Side-chain changes in a nanobody modelled against ribonuclease VapC

The target is a bacterial ribonuclease, VapC: MAIIADAGGVYGLLNRRDSAHAKLRAAVEQARDRIVIPAPVLGEIDYLLRARIGTQALLRFLSDVQIGAFNVEPLTTNDLERCSALMAKYSNLDLGLNNASVVAIAERLHSRRILTVDERDFRAVVPSSGKPFRLLPADDSPG

The starting nanobody, numbered sequentially along its chain, is: QVQLQESGGGLVQAGGSLRLSCAASGNTSGLLYTGWYRQAPGKEREFVAAILWDDDTKYADSVKGRFTISRDNAKNTVYLQMNSLKPEDTAVYYCASDFRAYWGQGTQVTVSS

All structures and outcomes described here are computed predictions, and none is an experimental measurement.

(1) The first design changes the binder's Tyr33 to Arg in CDR1 and Ala101 to Ser in CDR3. Tyr33 hydrogen-bonds to the target's Asp64, and Ala101 rests against its Arg16. Under these changes, predicted affinity falls steeply, and the starting design remains the running best. The variant cannot be placed reliably on the target. Arginine could in principle pair with Asp64, but it may be a poor substitute for a rigid ring; the serine's share is unknown.

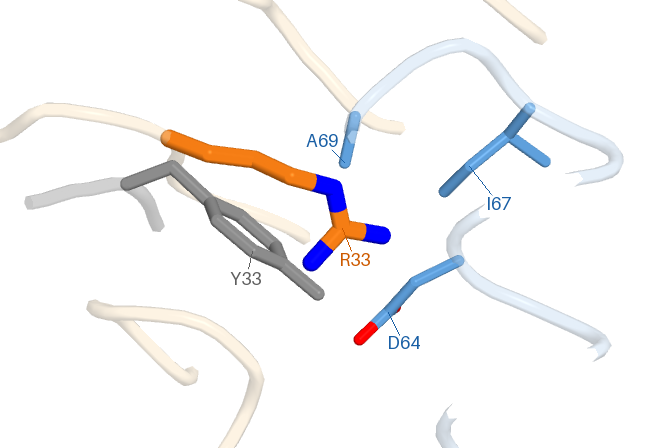
Tyr33 to Arg beside the target's Asp64, Ile67 and Ala69, with the old side chain gray, the new one orange and target residues blue. Dashes in these pictures mark polar contacts in a single prediction; the discussion ignores those that don't recur across predictions.

(2) Tyr33, the partner of the target's Asp64, changes to Phe, while CDR3's Tyr102, which grazes the target's Arg16, changes to Glu. This variant is predicted to bind far less tightly than the running best and is set aside. Again no dependable pose emerges. Phenylalanine lacks the hydroxyl that can bond to Asp64, a plausible cost, although Glu102 could also be responsible.

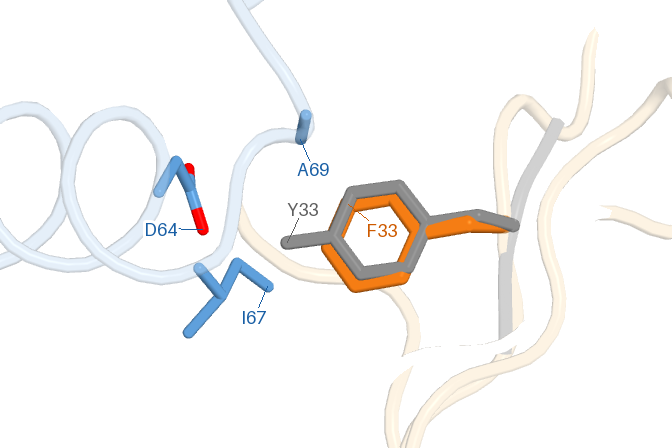
Tyr33 to Phe, laid onto the earlier pose, with the target's Asp64, Ile67 and Ala69.

(3) In CDR1, Ser29 changes to Gln and Gly30 to Met. Ser29 makes a backbone hydrogen bond to the target's Arg25, and Gly30 brushes its Arg25 and Glu29. The predicted effect on binding is neutral, and neither change is kept. The binder shifts: Gln29 makes a backbone bond to the target's Arg32, and Met30 lies against its Glu29 and Gln30, while the binder's Leu32 leaves the target's Leu13 and Arg25. Gains and losses appear to cancel.

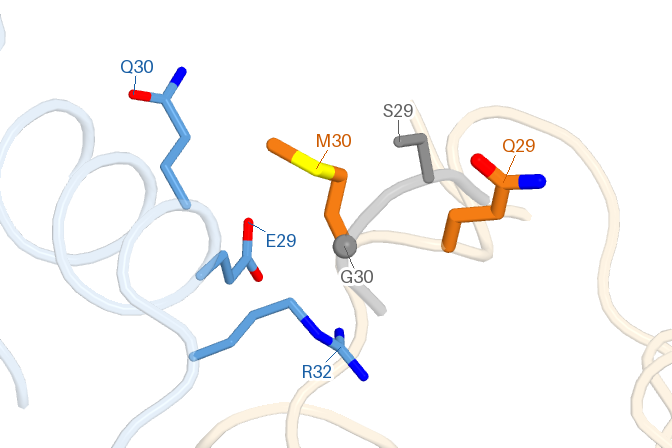
Gly30 to Met and Ser29 to Gln, with the old binder laid onto the new pose, near the target's Glu29, Gln30 and Arg32.

(4) Leu32 changes to Glu in CDR1, and Lys58 to Tyr in CDR2. Leu32 sits against the target's Leu13, Arg25, Val28 and Glu29, and Lys58 against its Ile67 and Gly68. With these changes, modelled affinity drops sharply, so both are discarded. The binding geometry becomes uncertain. A carboxylate probably sits badly among nonpolar side chains and beside another glutamate, but Tyr58 may contribute too.

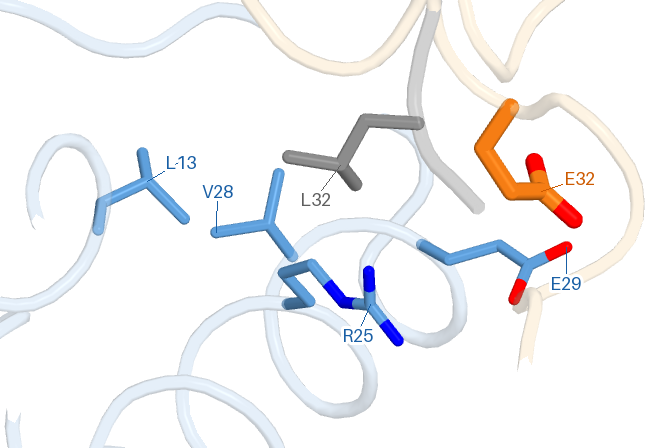
Leu32 to Glu, laid onto the earlier pose, among the target's Leu13, Arg25, Val28 and Glu29.

(5) CDR2's Asp54, which lies against the target's Arg32, changes to Gly. The variant is expected to bind less tightly than the running best and is dropped. Glycine hardly reaches Arg32, and the neighbouring binder residue Trp53 loses its hydrogen bond to the backbone of the target's Asp33. The aspartate likely helps hold this loop beside the positively charged arginine.

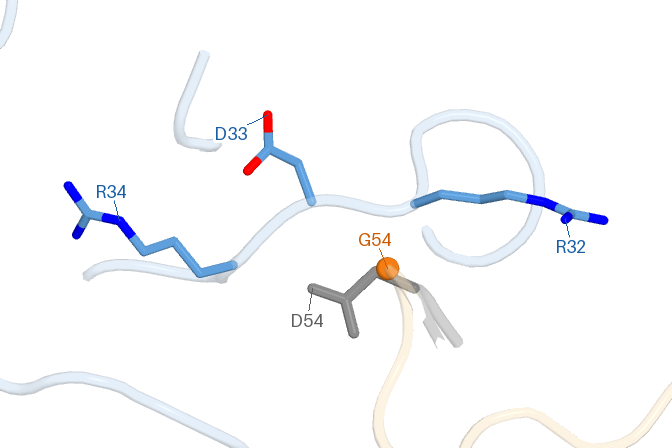
Asp54 to Gly beside the target's Arg32, Asp33 and Arg34.

(6) Asp54, next to the target's Arg32, now changes to Ala, and CDR1's Leu31, in slight contact with the target's Arg25 and Glu29, changes to Tyr. The computed effect on binding is detrimental, and the starting design stands. Tyr31 stays peripheral, Ala54 keeps no lasting contact, and the binder's Asp55 loses its salt bridge to Arg32. Although Tyr31 confounds the comparison, both replacements of Asp54 suggest that an acidic side chain suits this site.

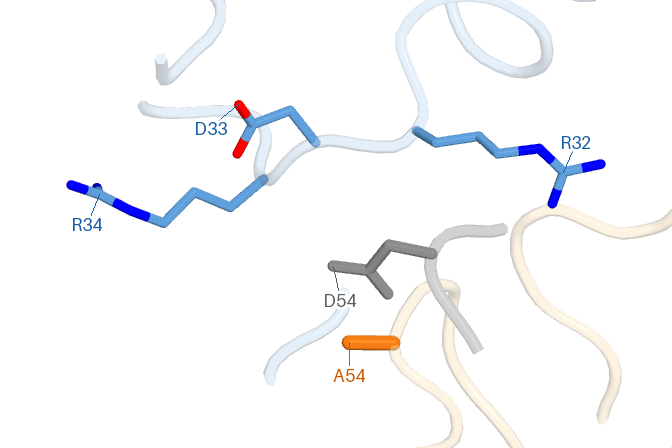
Asp54 to Ala beside the target's Arg32, Asp33 and Arg34.

(7) In CDR3, Arg100 and Ala101 both change to Gln. Arg100 forms a salt bridge with the target's Asp64, lies along its Arg60 and bonds to that residue's backbone; Ala101 touches its Arg16. Under this pair, predicted affinity rises, and the design becomes the running best. Gln100 still meets Arg60 and hydrogen-bonds to Asp64, while Gln101 makes a backbone hydrogen bond with Arg16. A neutral amide may serve Asp64 without bringing like charge near Arg60, though either change could account for the gain.

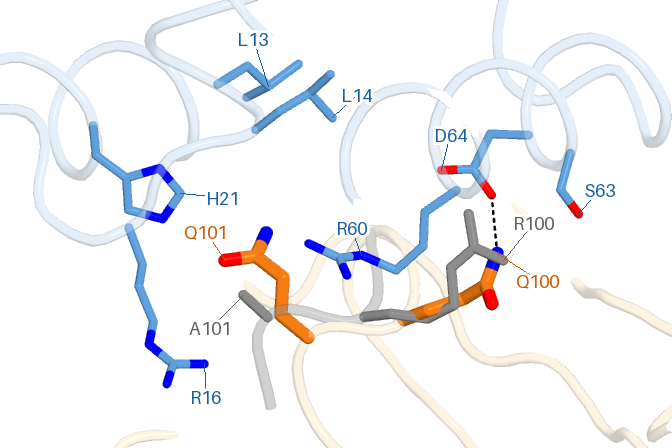
Arg100 to Gln and Ala101 to Gln, with target residues including Leu14, Arg16, Arg60 and Asp64.

(8) In CDR2, Ala50 changes to Leu and Trp53 to Val. Ala50 only skims the target's Ile67, whereas Trp53 covers its Val28, Arg32, Ile35 and Ala69 and has backbone-mediated hydrogen bonds with Arg32 and Asp33. The variant is predicted to bind about as tightly as the running best, which is retained. Leu50 reaches the target's Ile67 and Ala69, and Val53 touches its Glu29 and Arg32, preserving the backbone bond to the latter. The leucine may offset the lost ring, or the ring may matter little.

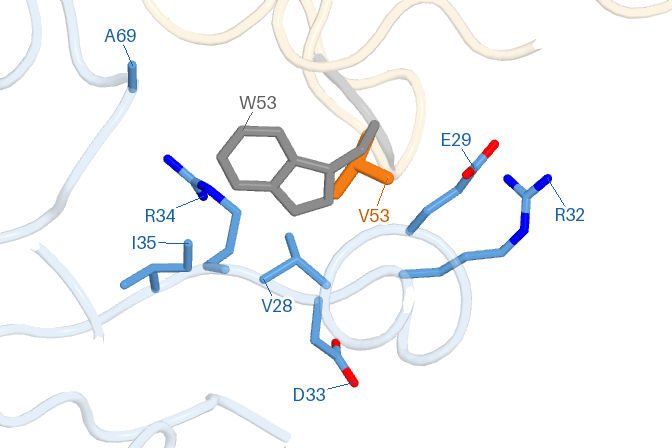
Trp53 to Val, with target residues including Val28, Glu29, Arg32, Ile35 and Ala69.

(9) Trp53, with the same broad contact from the target's Val28 to its Ala69, changes alone to Tyr. The modelled effect on binding is neutral, so tryptophan stays. Tyr53 lies along the target's Arg32, Asp33 and Arg34 and keeps the backbone bond to Arg32. All the residues tried here share that bond, which may matter more than the side chain.

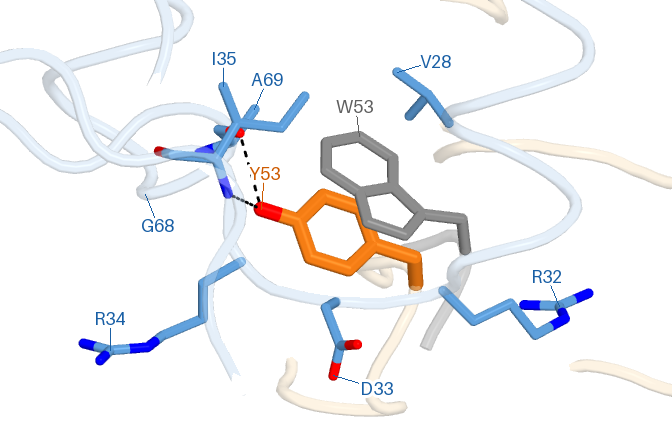
Trp53 to Tyr, with target residues including Arg32, Asp33, Arg34 and Ile35.

(10) CDR1's Leu32, now touching the target's Arg25, Val28 and Glu29, changes to Tyr. With this change, predicted affinity moves upward, giving a new running best. Tyr32 settles against the target's Val28, Ile35 and Ala69 and hydrogen-bonds to the backbone of its Asp33, although the binder's Gln100 loses its bond to the target's Asp64. Tyrosine probably suits the site because its ring covers nonpolar surface while its hydroxyl reaches exposed backbone.

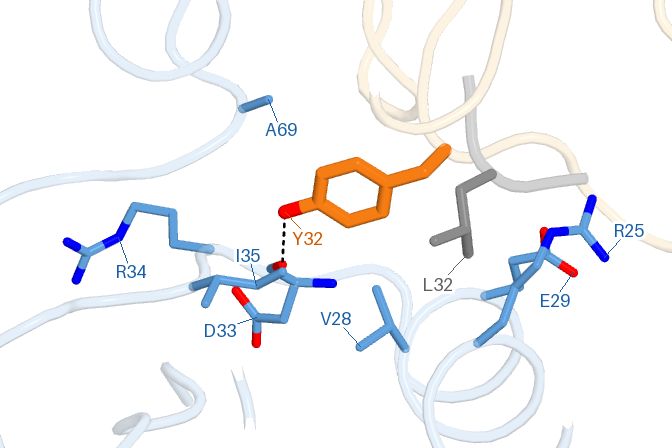
Leu32 to Tyr, with target residues including Val28, Asp33, Ile35 and Ala69.

(11) Gly30 changes to Asp in CDR1, and Phe99 to Val in CDR3. Gly30 lightly touches the target's Glu29 and Arg32, while Phe99 nests among its Leu13, Leu14, Val28, Ala69 and Phe70. The variant is expected to bind much less tightly than the running best and is not kept. No trustworthy pose results. Valine is probably too small for this hydrophobic pocket, and Asp30 might also repel the target's Glu29.

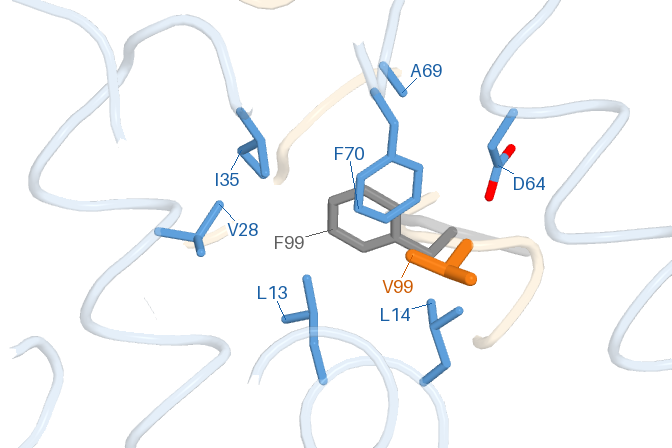
Phe99 to Val, laid onto the earlier pose, with target residues including Leu13, Leu14, Val28 and Phe70.

(12) Ser29 changes to Glu in CDR1, and Leu52 to Phe in CDR2. At this stage Ser29 just grazes the target's Glu29, and Leu52 rests on its Gly68. The predicted effect on binding is favorable, and both changes are carried forward. Phe52 spreads over the target's Ile67, Gly68 and Ala69, whereas the new glutamate only brushes its Arg32. Wider nonpolar coverage is a plausible reason, but neither change is tested alone.

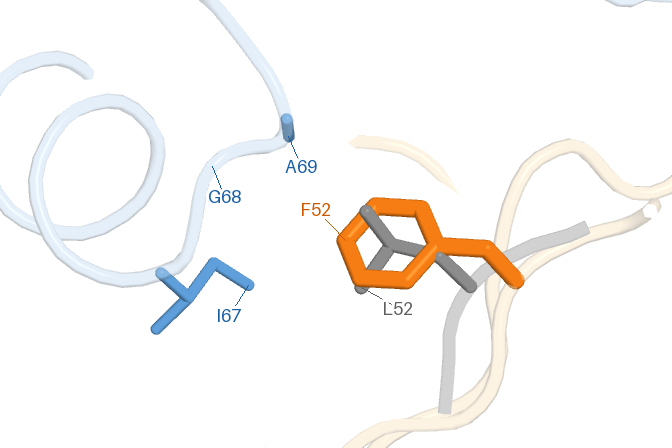
Leu52 to Phe against the target's Ile67, Gly68 and Ala69.

(13) Tyr33 changes to Phe and Phe99 to Tyr. Tyr33 bonds to the target's Asp64 and leans on its Ile67 and Ala69; Phe99 occupies the hydrophobic pocket, which now includes the target's Ile35. Under these changes, computed affinity falls a long way, and the running best is unchanged. Phe33 keeps the nonpolar contacts but loses the bond to Asp64. Tyr99 touches Asp64 and leaves the target's Val28 and Ile35, while the binder's Tyr32 loses contact with Ile35 and Ala69. The missing hydrogen bond, a hydroxyl in a nonpolar pocket, or both may be responsible.

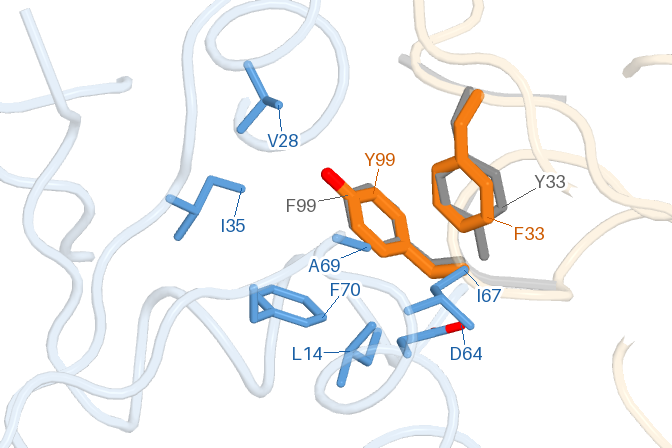
Phe99 to Tyr and Tyr33 to Phe, with target residues including Val28, Ile35, Asp64 and Ala69.

(14) CDR1's Leu31, in marginal contact with the target's Glu29, changes to Phe. This variant is predicted to bind more tightly than the running best and replaces it. Phe31 is just as marginal, so its own contacts do not explain the gain. In CDR3, Gln101 gains contact with the target's Leu14 and backbone-mediated bonds with Leu14 and Arg16, which suggests an indirect effect.

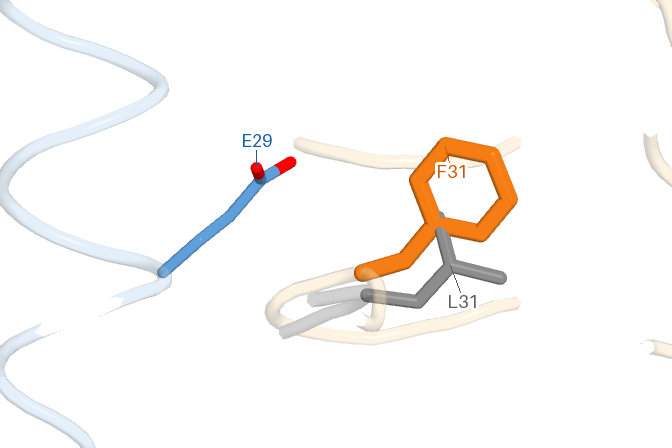
Leu31 to Phe near the target's Glu29.

(15) Tyr32 changes to Arg. The tyrosine lies against the target's Val28, Asp33, Ile35 and Ala69 and bonds to the backbone of Asp33 and Ile35. The modelled effect on binding is strongly detrimental, so tyrosine is retained. The arginine bonds to the backbone of the target's Val28 and Asp33 but no longer reaches Ala69, and the binder's Phe99 loses Val28 and Ile35. A flexible, charged side chain seems to disturb the nonpolar cluster despite supplying hydrogen bonds.

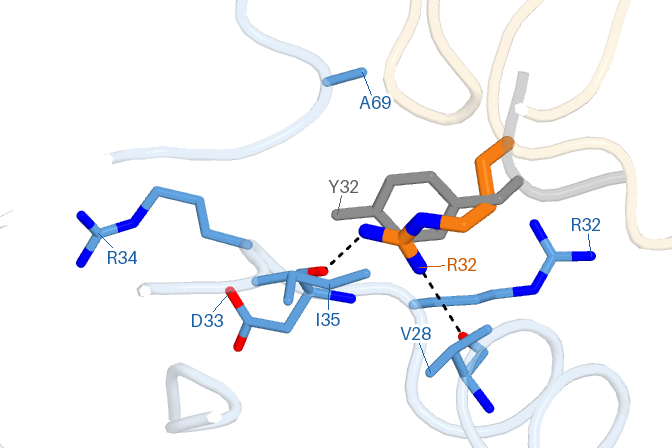
Tyr32 to Arg, with target residues including Val28, Asp33, Ile35 and Ala69.

The best design overall is the fourteenth, which combines Ser29 to Glu, Leu31 to Phe, Leu32 to Tyr, Leu52 to Phe, Arg100 to Gln and Ala101 to Gln. It is predicted to bind far better than the starting design, and its interface is modelled with confidence.

Its sequence is: QVQLQESGGGLVQAGGSLRLSCAASGNTEGFYYTGWYRQAPGKEREFVAAIFWDDDTKYADSVKGRFTISRDNAKNTVYLQMNSLKPEDTAVYYCASDFQQYWGQGTQVTVSS

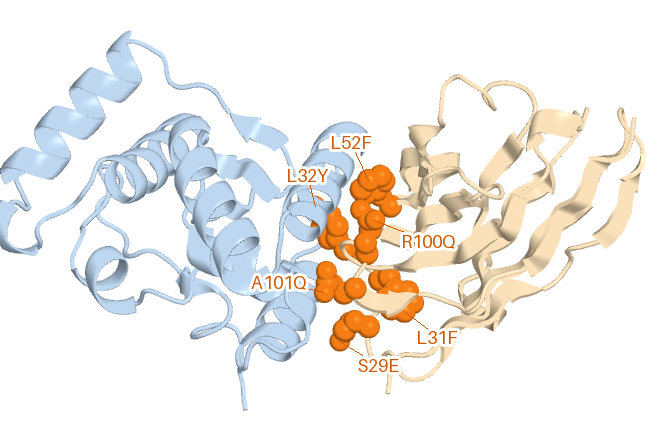
The whole final complex, with the target pale blue, the binder pale orange and the side chains that differ from the start as orange spheres.

Against VapC, the predictions favor an aromatic core with polar edges. The binder's Phe99 fills the pocket formed by the target's Leu13, Leu14, Val28, Ile35, Ala69 and Phe70. Beside it, Tyr32 combines nonpolar contact with bonds to the backbone of the target's Asp33 and Ile35. Tyr33 bonds to the target's Asp64, and Phe52 covers its Ile67 to Ala69. The evidence for Tyr32 is the most direct, since positions 33, 52 and 99 are only changed in pairs.

At the edges, the predictions favor Asp at binder position 54, near the target's Arg32, and the pair of glutamines at 100 and 101, facing the target's Arg60 and Asp64 and its Leu14 and Arg16, respectively. Tyr102 ends up bonded to the target's His21 and Arg25. Phe is preferred to Leu at binder position 31 for unclear reasons, and position 53 tolerates Tyr as well as Trp. The predictions argue against charge at binder position 32 and against trimming Asp54 to Gly or Ala. Less certainly, they argue against removing the hydroxyl of Tyr33 and against making Phe99 smaller or more polar.